Substitutions in a nanobody against a DUF192 domain-containing protein

The target was a DUF192 domain-containing protein from Xanthomonadales.

Target sequence: MRVGGIYRDDQCVVPCVWRAASWWERARGLLGRPALRQGEGLLIEPCASVHTFWMGYPIDLAFLDADDRVVRTCTGVLPWRARASRGACKTLELPVGALEALSLAPGDQCTWQAS

Starting nanobody, numbered sequentially along the chain: QVQLVESGGGLVQPGGSLRLSCAASGFTFDDYGLKFLGWFRQAPGQGLEAVAAINTRSGSTYYADSVKGRFTISRDNSKNTLYLQMNSLRAEDTAVYYCAAASAGSGSGLGVVIYWGQGTLVTVSS

Computed backbone of the complex, before any changes:
């Protein structure tokens, strides 16, 4: 699984983001790794709908369209929940609090770039 | 065309029972990438919450604490159908129930919902 950063206006706003693009990577994710810390993220593509069934802690989510624009954000999503966004084709998982700290909002363009 | 179609919802008194069915078409429960079939529900003014899941390979079942001992998830692969038997129903079980087919959680536990059903309404009221 490749690692990179999320960039907004040519500035790196999330420096350590794993990209899950193959079906194996999407199914496996960050297997064997600790929970995401601040400055970390998981980008899943294609993905427009997620569930937190197996989570043990809340997370933040951003749904992105094909042009890397944020179409929906969900803060503090608890375990045992689901979230989806029409028009999304990518889902960015962030640690809880990250959306607020970054002021990441619908309309922002956030592009993953490999390190 | 992939579809998940729920049925079996309705009005029932507290303490009653209902059996929900979810008929799948356009895929089988052993398709690549599917690891779980599950039921989610949404009460009025609430977000979607998970109710029950079954692992497509092992058959292991999982339940939200609020439904343990009252609800039973099952499947019939020959009919390509998922079931939710709901016993001892309570007013707080009132919701639209959706079936879903999903991947396992990614390493942090976040999973992808691949297919959703349209939902079936369950109302528990005296």
């Amino acid at each position: 699984m490749r690692v990179g950063g999320i960039y907004r206006d040519d500035q790196c706003v999330v420096p350590c983001v794993w990209r899950a693009a193959s079906w194996w990577e999407r199914a496996r994710g960050l297997l064997g790794r600790p929970a995401l810390r601040q400055g970390e993220g998981l980008l899943i593509e294609p993905c427009a709908s997620v569930h937190t069934f197996w989570m043990g802690y809340p997370i933040d989510l951003a749904f992105l369209d094909a042009d890397d624009r944020v179409v929906r954000t969900c803060t503090g999503v608890l375990p045992w929940r689901a979230r989806a966004s029409r028009g999304a084709c990518k889902t960015l998982e962030l640690p809880v609090g990250a959306l607020e700290a970054l002021s990441l909002a619908p309309g922002d363009q956030c592009t993953w770039q490999a390190s | 065309q992939v579809q998940l179609v729920e049925s079996g919802g309705g009005l029932v008194q507290p303490g009653g029972s209902l059996r929900l069915s979810c008929a799948a078409s356009g895929f089988t429960f052993d398709d690549y990438g599917l690891k779980f079939l599950g039921w989610f529900r949404q009460a009025p003014g609430q977000g979607l919450e998970a109710v029950a899941a079954i692992n497509t390979r092992s058959g292991s079942t999982y339940y939200a604490d609020s439904v343990k001992g009252r609800f039973t998830i099952s499947r019939d692969n020959s009919k390509n159908t998922l079931y939710l038997q709901m016993n001892s129903l309570r007013a707080e079980d009132t919701a639209v129930y959706y079936c879903a087919a999903a991947s396992a959680g990614s390493g942090s536990g976040l999973g992808v919902v691949i297919y959703w059903g349209q939902g079936t309404l369950v109302t528990v009221s005296s």

All structures and outcomes described here were predicted by a model, and none was measured in an experiment.

The first design combined G107V+S108Q in the binder's CDR3 loop and scored about level with the starting sequence. Gly107 had only grazed target Leu31, whereas Val107 lay against target Trp54 and formed backbone hydrogen bonds with Trp54 and Gly56. Binder Gln108 kept the serine's backbone hydrogen bond to target Tyr57 and added packing against it. The extra contacts brought no clear benefit, so the starting nanobody remained the parent sequence.

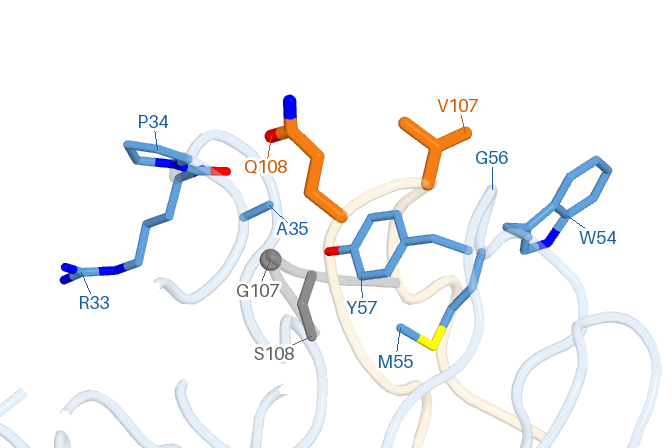
G107V+S108Q near target Trp54, Gly56 and Tyr57, with old side chains in gray, new ones in orange and target residues in blue. In every panel, a dashed line is a polar contact in that particular model; the description keeps to bonds found in a majority of the models.

With G105L+G107E, also in CDR3, the nanobody was about as likely to bind as before, by the model. Gly105 had brushed target Ala27, Arg28 and Trp54, and Gly107 had brushed Leu31. Their replacements made only glancing contact with target Trp54. Neither the hydrophobic nor the acidic side chain appeared to find a useful partner, and neither was kept.

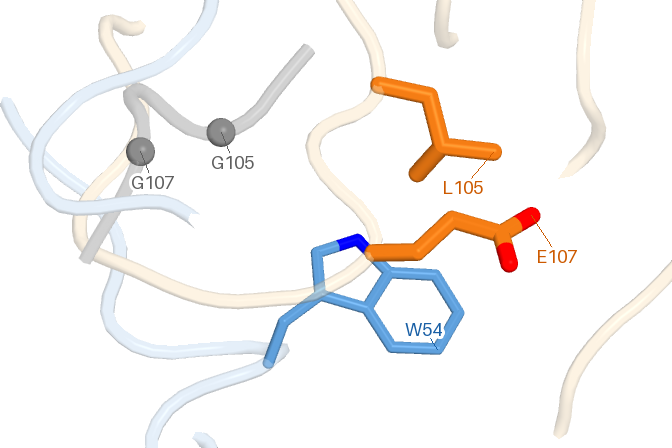
G105L+G107E beside target Trp54, with the old binder superimposed on the new pose.

The design carrying Y62L+G109W was expected to be a far weaker binder and was set aside. In the parent sequence, Tyr62 of CDR2 rested against target Phe53 and Trp54, while Gly109 of CDR3 lightly touched Trp54 and Met55. The variant could not be placed reliably on the target. Lost aromatic packing, the bulk of tryptophan, or both could have been responsible.

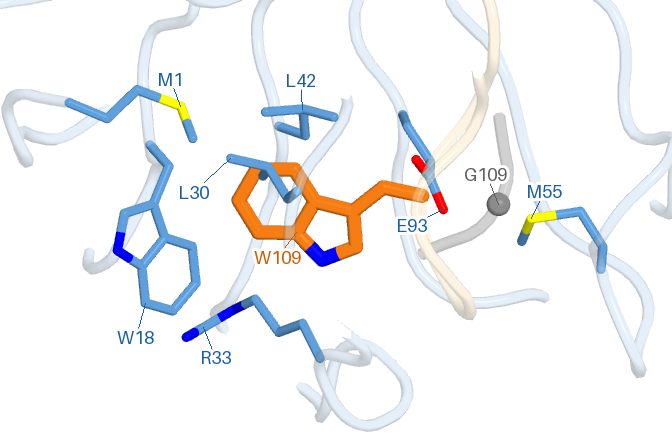
G109W among target Leu30, Arg33, Met55 and Glu93.

V113S in CDR3 scored far below the parent sequence. Val113 had paired its backbone with that of target Ser49 and fitted against the strand formed by Ser49, Val50 and His51. With serine there, the model found no dependable binding arrangement. Serine can make the same backbone bonds, so the loss probably reflected valine's branched, nonpolar side chain, which packs well and favors an extended backbone. Valine was retained.

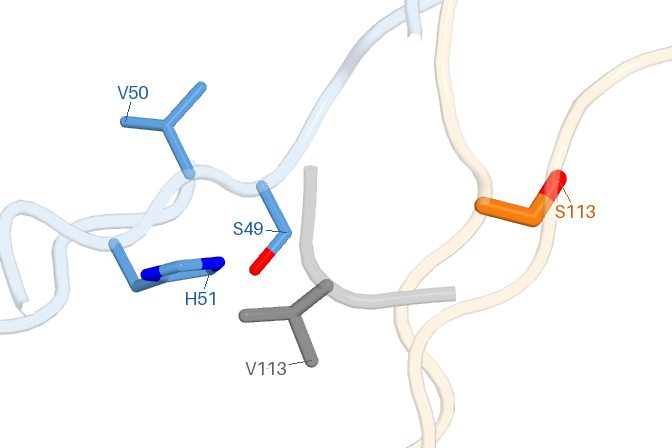
V113S beside target Ser49, Val50 and His51.

The CDR3 pair S106E+G107R made the nanobody more likely to bind, by the model. Ser106 had skimmed target Arg28, Gly29 and Leu30, but Glu106 had no persistent partner, and Arg107 merely traded the glycine's faint contact with target Leu31 for faint contact with Arg33 and Pro34. Elsewhere, binder Ser103 gained a hydrogen bond to the backbone of target Arg26, and binder Val112 gained packing against target Ile44. The benefit may therefore have come indirectly, through the seating of the loop, and could not be assigned to either substitution alone. This design became the parent sequence.

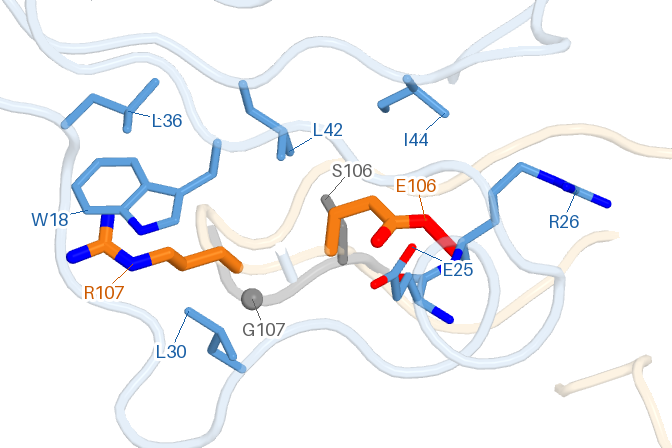
S106E+G107R shown with target residues including Arg26, Leu30 and Ile44.

G111R was expected to give a much weaker binder than this new parent sequence. Gly111 of CDR3 had formed a backbone hydrogen bond with the backbone of target His51, and the arginine variant yielded no trustworthy complex. Glycine probably allowed a close approach to the target strand that left no room for a long, charged side chain. It stayed in place.

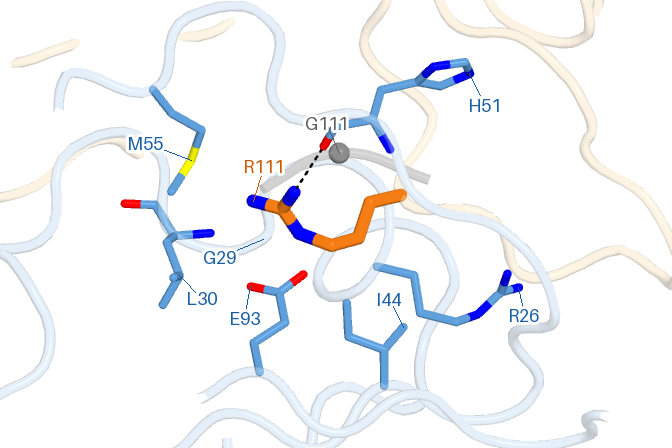
G111R among target Ile44, His51, Met55 and Glu93.

Y62L+V113Q scored far below the parent sequence and was not carried forward. It altered both the tyrosine that lay against target Phe53 and Trp54 and the valine that lay along target Ser49 to His51, and the position of the resulting binder was uncertain. A polar residue at 113 fitted the earlier result with serine, but this design could not separate its effect from that of removing the aromatic ring.

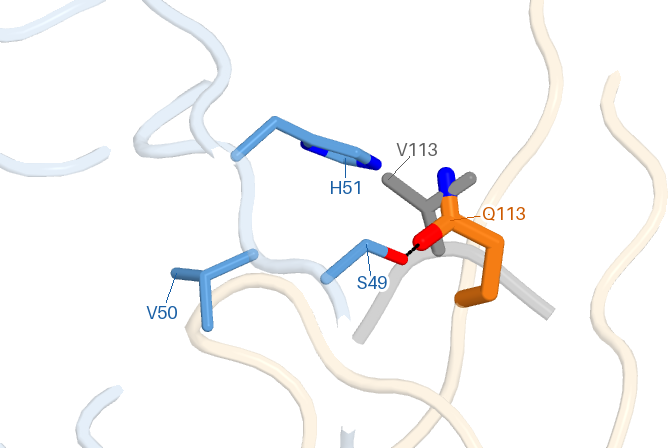
V113Q beside target Ser49, Val50 and His51.

By the model, A104I+L110S in CDR3 was less likely to bind. Ala104 had made a backbone hydrogen bond with target Ala27, whereas Ile104 leaned on target Trp54. Leu110 had nestled among target Val50, Thr52, Ile59 and Glu93, while Ser110 touched Met55 and hydrogen-bonded to Glu93. Binder Ser108 also lost its backbone bond to target Tyr57. A polar bond plausibly failed to repay the loss of leucine's hydrophobic packing, although the substitution at 104 may have contributed. Both were dropped.

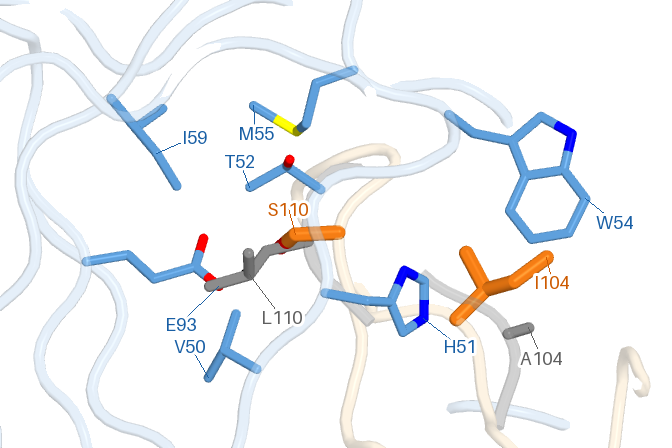
A104I+L110S with target Val50, Trp54, Met55, Ile59 and Glu93.

F36L, in CDR1, scored about the same as the parent sequence and was not adopted. Leucine lay against target Trp54 as phenylalanine had, suggesting that a nonaromatic hydrophobic side chain could serve here. The backbone bond from binder Ser108 to target Tyr57 disappeared again, this time without an evident cost.

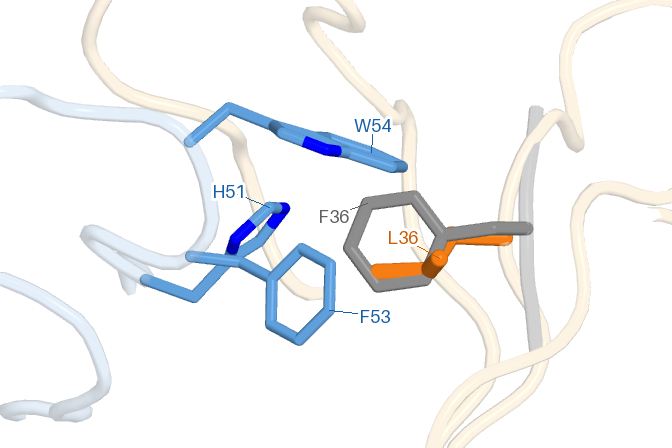
F36L near target His51, Phe53 and Trp54.

The L110F design was expected to be a far weaker binder. Phenylalanine kept leucine's contacts with target Val50, Ile59 and Glu93, lost Thr52, and reached Leu42, Ile44, Met55 and Leu61. New backbone hydrogen bonds joined binder Leu48 to target Arg83 and binder Gly109 to target Phe53, while the bond from binder Ser108 to target Tyr57 was lost. These broader contacts did not explain the large decline. One possibility was that the rigid ring fitted poorly in a site suited to leucine, which was retained.

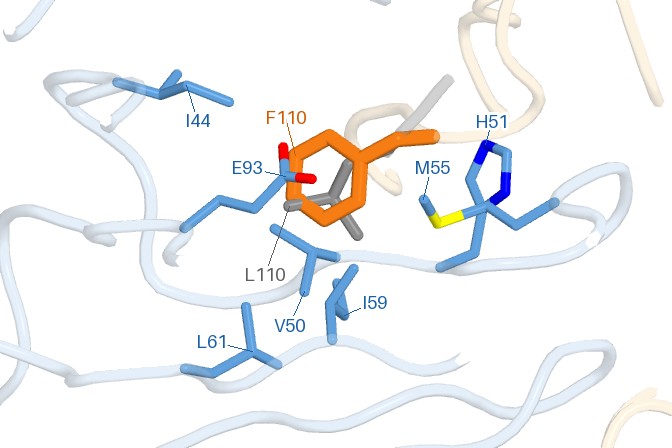
L110F among target Ile44, Val50, Met55, Ile59, Leu61 and Glu93.

Combining CDR1 and CDR3 substitutions in G33Y+G105S left the modelled likelihood of binding essentially unchanged. Gly33 had scarcely reached target Trp23 and Ala27, whereas Tyr33 packed against the helical Trp23. Ser105 turned the glycine's slight contact with target Trp54 into a backbone hydrogen bond. However, binder Phe36 lost its packing against that tryptophan, so gains and losses may have cancelled. The parent sequence stood.

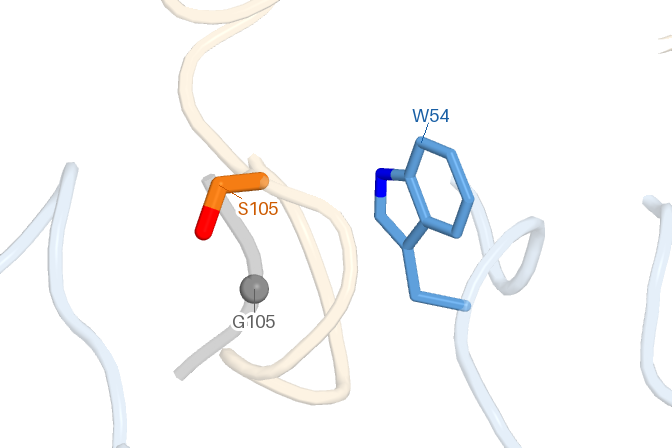
G105S beside target Trp54, with the old binder overlaid on the new pose.

S103F made binding much less likely, by the model, and was discarded. Ser103 of CDR3 had sat against target Ala27, hydrogen-bonded to the backbone of Arg26, and used its own backbone to bond to His51, bridging a target helix and strand. No reliable complex emerged with phenylalanine, which lacked the hydroxyl and was probably too large for this space.

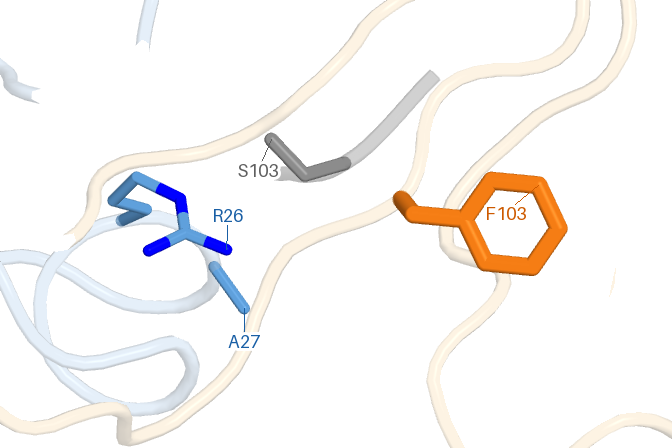
S103F beside target Arg26 and Ala27.

E106D scored above the parent sequence. Where Glu106 had made no lasting contact, Asp106 lay against target Leu31, hydrogen-bonded to the backbone of Gly32 and paired its backbone with that of Met55. Binder Arg107 gained a backbone bond with target Gly56, and binder Ser108 settled against target Ala35. In exchange, binder Ser103 lost its bond to target Arg26, and binder Leu110 its packing against target Thr52 and Ile59. Because the charge was unchanged, the shorter side chain seemed to let CDR3 fit the target's loops more closely. This design became the parent sequence.

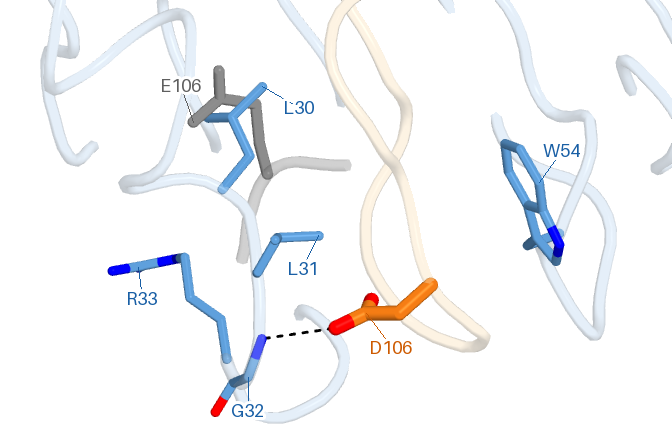
E106D near target Leu31, Gly32 and Arg33, with the old binder superimposed on the new pose.

S108Y was expected to bind about as strongly as the updated parent sequence. Tyrosine preserved the serine's packing against target Ala35 and Tyr57 and its backbone bond to Tyr57. It gave up a hydrogen bond to the backbone of target Arg33 and added contact with Pro34. The exchange appeared roughly even, and serine was kept.

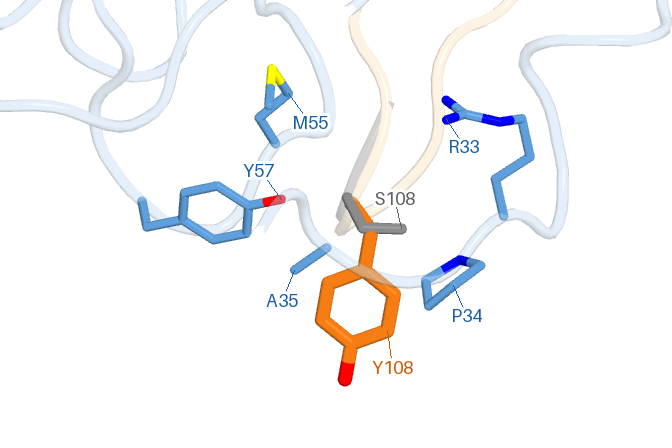
S108Y with target Arg33, Pro34, Ala35 and Tyr57.

On its own, V113Q scored far below the parent sequence and was rejected. Valine's backbone pairing with target Ser49 and packing along Ser49 to His51 gave way to a complex that the model could not resolve with confidence. Both a small and a longer polar residue had now fared badly here, supporting a need for compact hydrophobic packing. This substitution might also have sufficed to explain Y62L+V113Q, leaving the effect of Y62L itself unknown.

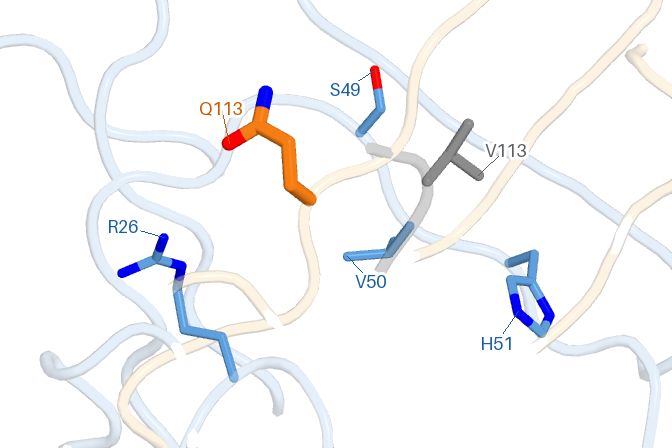
V113Q with target Arg26, Ser49, Val50 and His51.

The S108K design was less likely to bind, by the model, and was not kept. Lys108 retained the backbone bond to target Tyr57 but lost the serine's bond to Arg33 and its packing against Ala35 and Tyr57. A new contact between binder Glu49 and target Arg81 apparently did not compensate. Tyrosine, and glutamine in an earlier pair, had been tolerated while packing against these target loops, so lost packing or the positive charge near target Arg33 was a likelier cause than size.

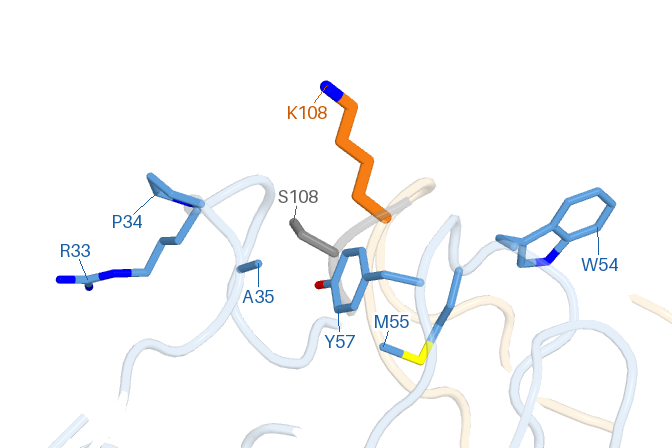
S108K near target Arg33, Pro34, Ala35 and Tyr57.

G109H was expected to produce a stronger binder and was carried forward. Gly109 had made only marginal contact with target Leu30 and Met55. His109 fitted against target Leu30, Ala35 and Leu36 and hydrogen-bonded to Glu93 and to the backbones of Arg33 and Pro34. Binder Leu110 regained target Ile59, although binder Ser108 lost its bond to target Arg33 and its packing against Tyr57. Histidine's compact ring can both pack and form hydrogen bonds, which probably suited this partly polar site. The tryptophan tried earlier may have been too large, but it was never examined alone.

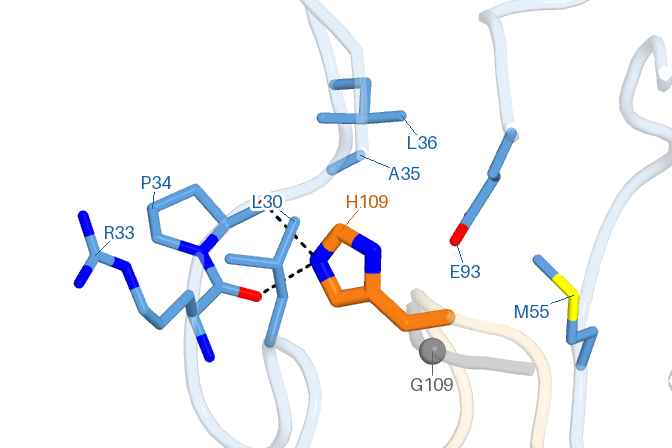
G109H among target Leu30, Arg33, Pro34, Ala35, Leu36 and Glu93.

The best design overall differed from the starting nanobody by S106D+G107R+G109H. It scored far above the starting sequence, and its interface was predicted with confidence.

Final sequence: QVQLVESGGGLVQPGGSLRLSCAASGFTFDDYGLKFLGWFRQAPGQGLEAVAAINTRSGSTYYADSVKGRFTISRDNSKNTLYLQMNSLRAEDTAVYYCAAASAGDRSHLGVVIYWGQGTLVTVSS

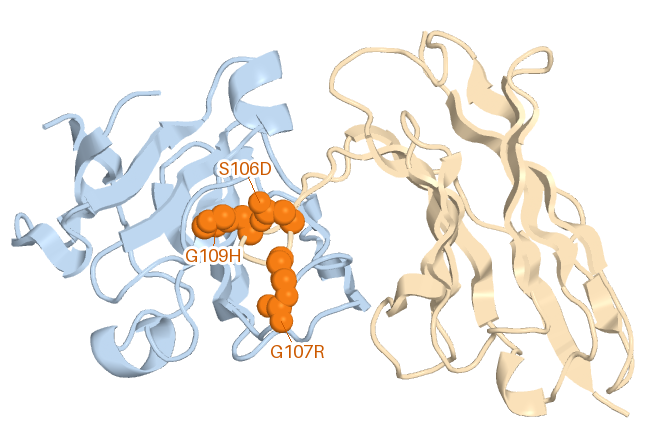
The whole final complex, with the target in pale blue, the binder in pale orange and side chains that differ from the start as orange spheres.

Taken together, the predictions favored a binder whose CDR3 ran closely along the target strand from Ser49 to His51. That called for glycine at binder position 111, a compact hydrophobic valine at 113 and a small residue such as serine at 103, with leucine at 110 facing target Val50 and Ile59. Around this core, binder Tyr32 met target Trp23, and binder Phe36 and Tyr62 covered the target's aromatic patch of His51, Phe53 and Trp54. Framework residues Phe40, Leu48, Ala50, Ala64 and Trp116 supplied largely nonpolar contacts around target Trp80 and Ala82, although they were never varied.

Against the target's loops, the predictions favored a short aspartate at binder position 106 and a histidine at 109 that combined packing with hydrogen bonds. Arg107 accompanied them, but its own contribution was not isolated. Binder positions 33, 36, 105 and 107 appeared tolerant of the residues tried, and 108 accepted serine or tyrosine. The predictions disfavored polar residues at 113, bulky ones at 103 or 111, phenylalanine at 110 and lysine at 108, and a broader set of contacts did not by itself mean stronger predicted binding.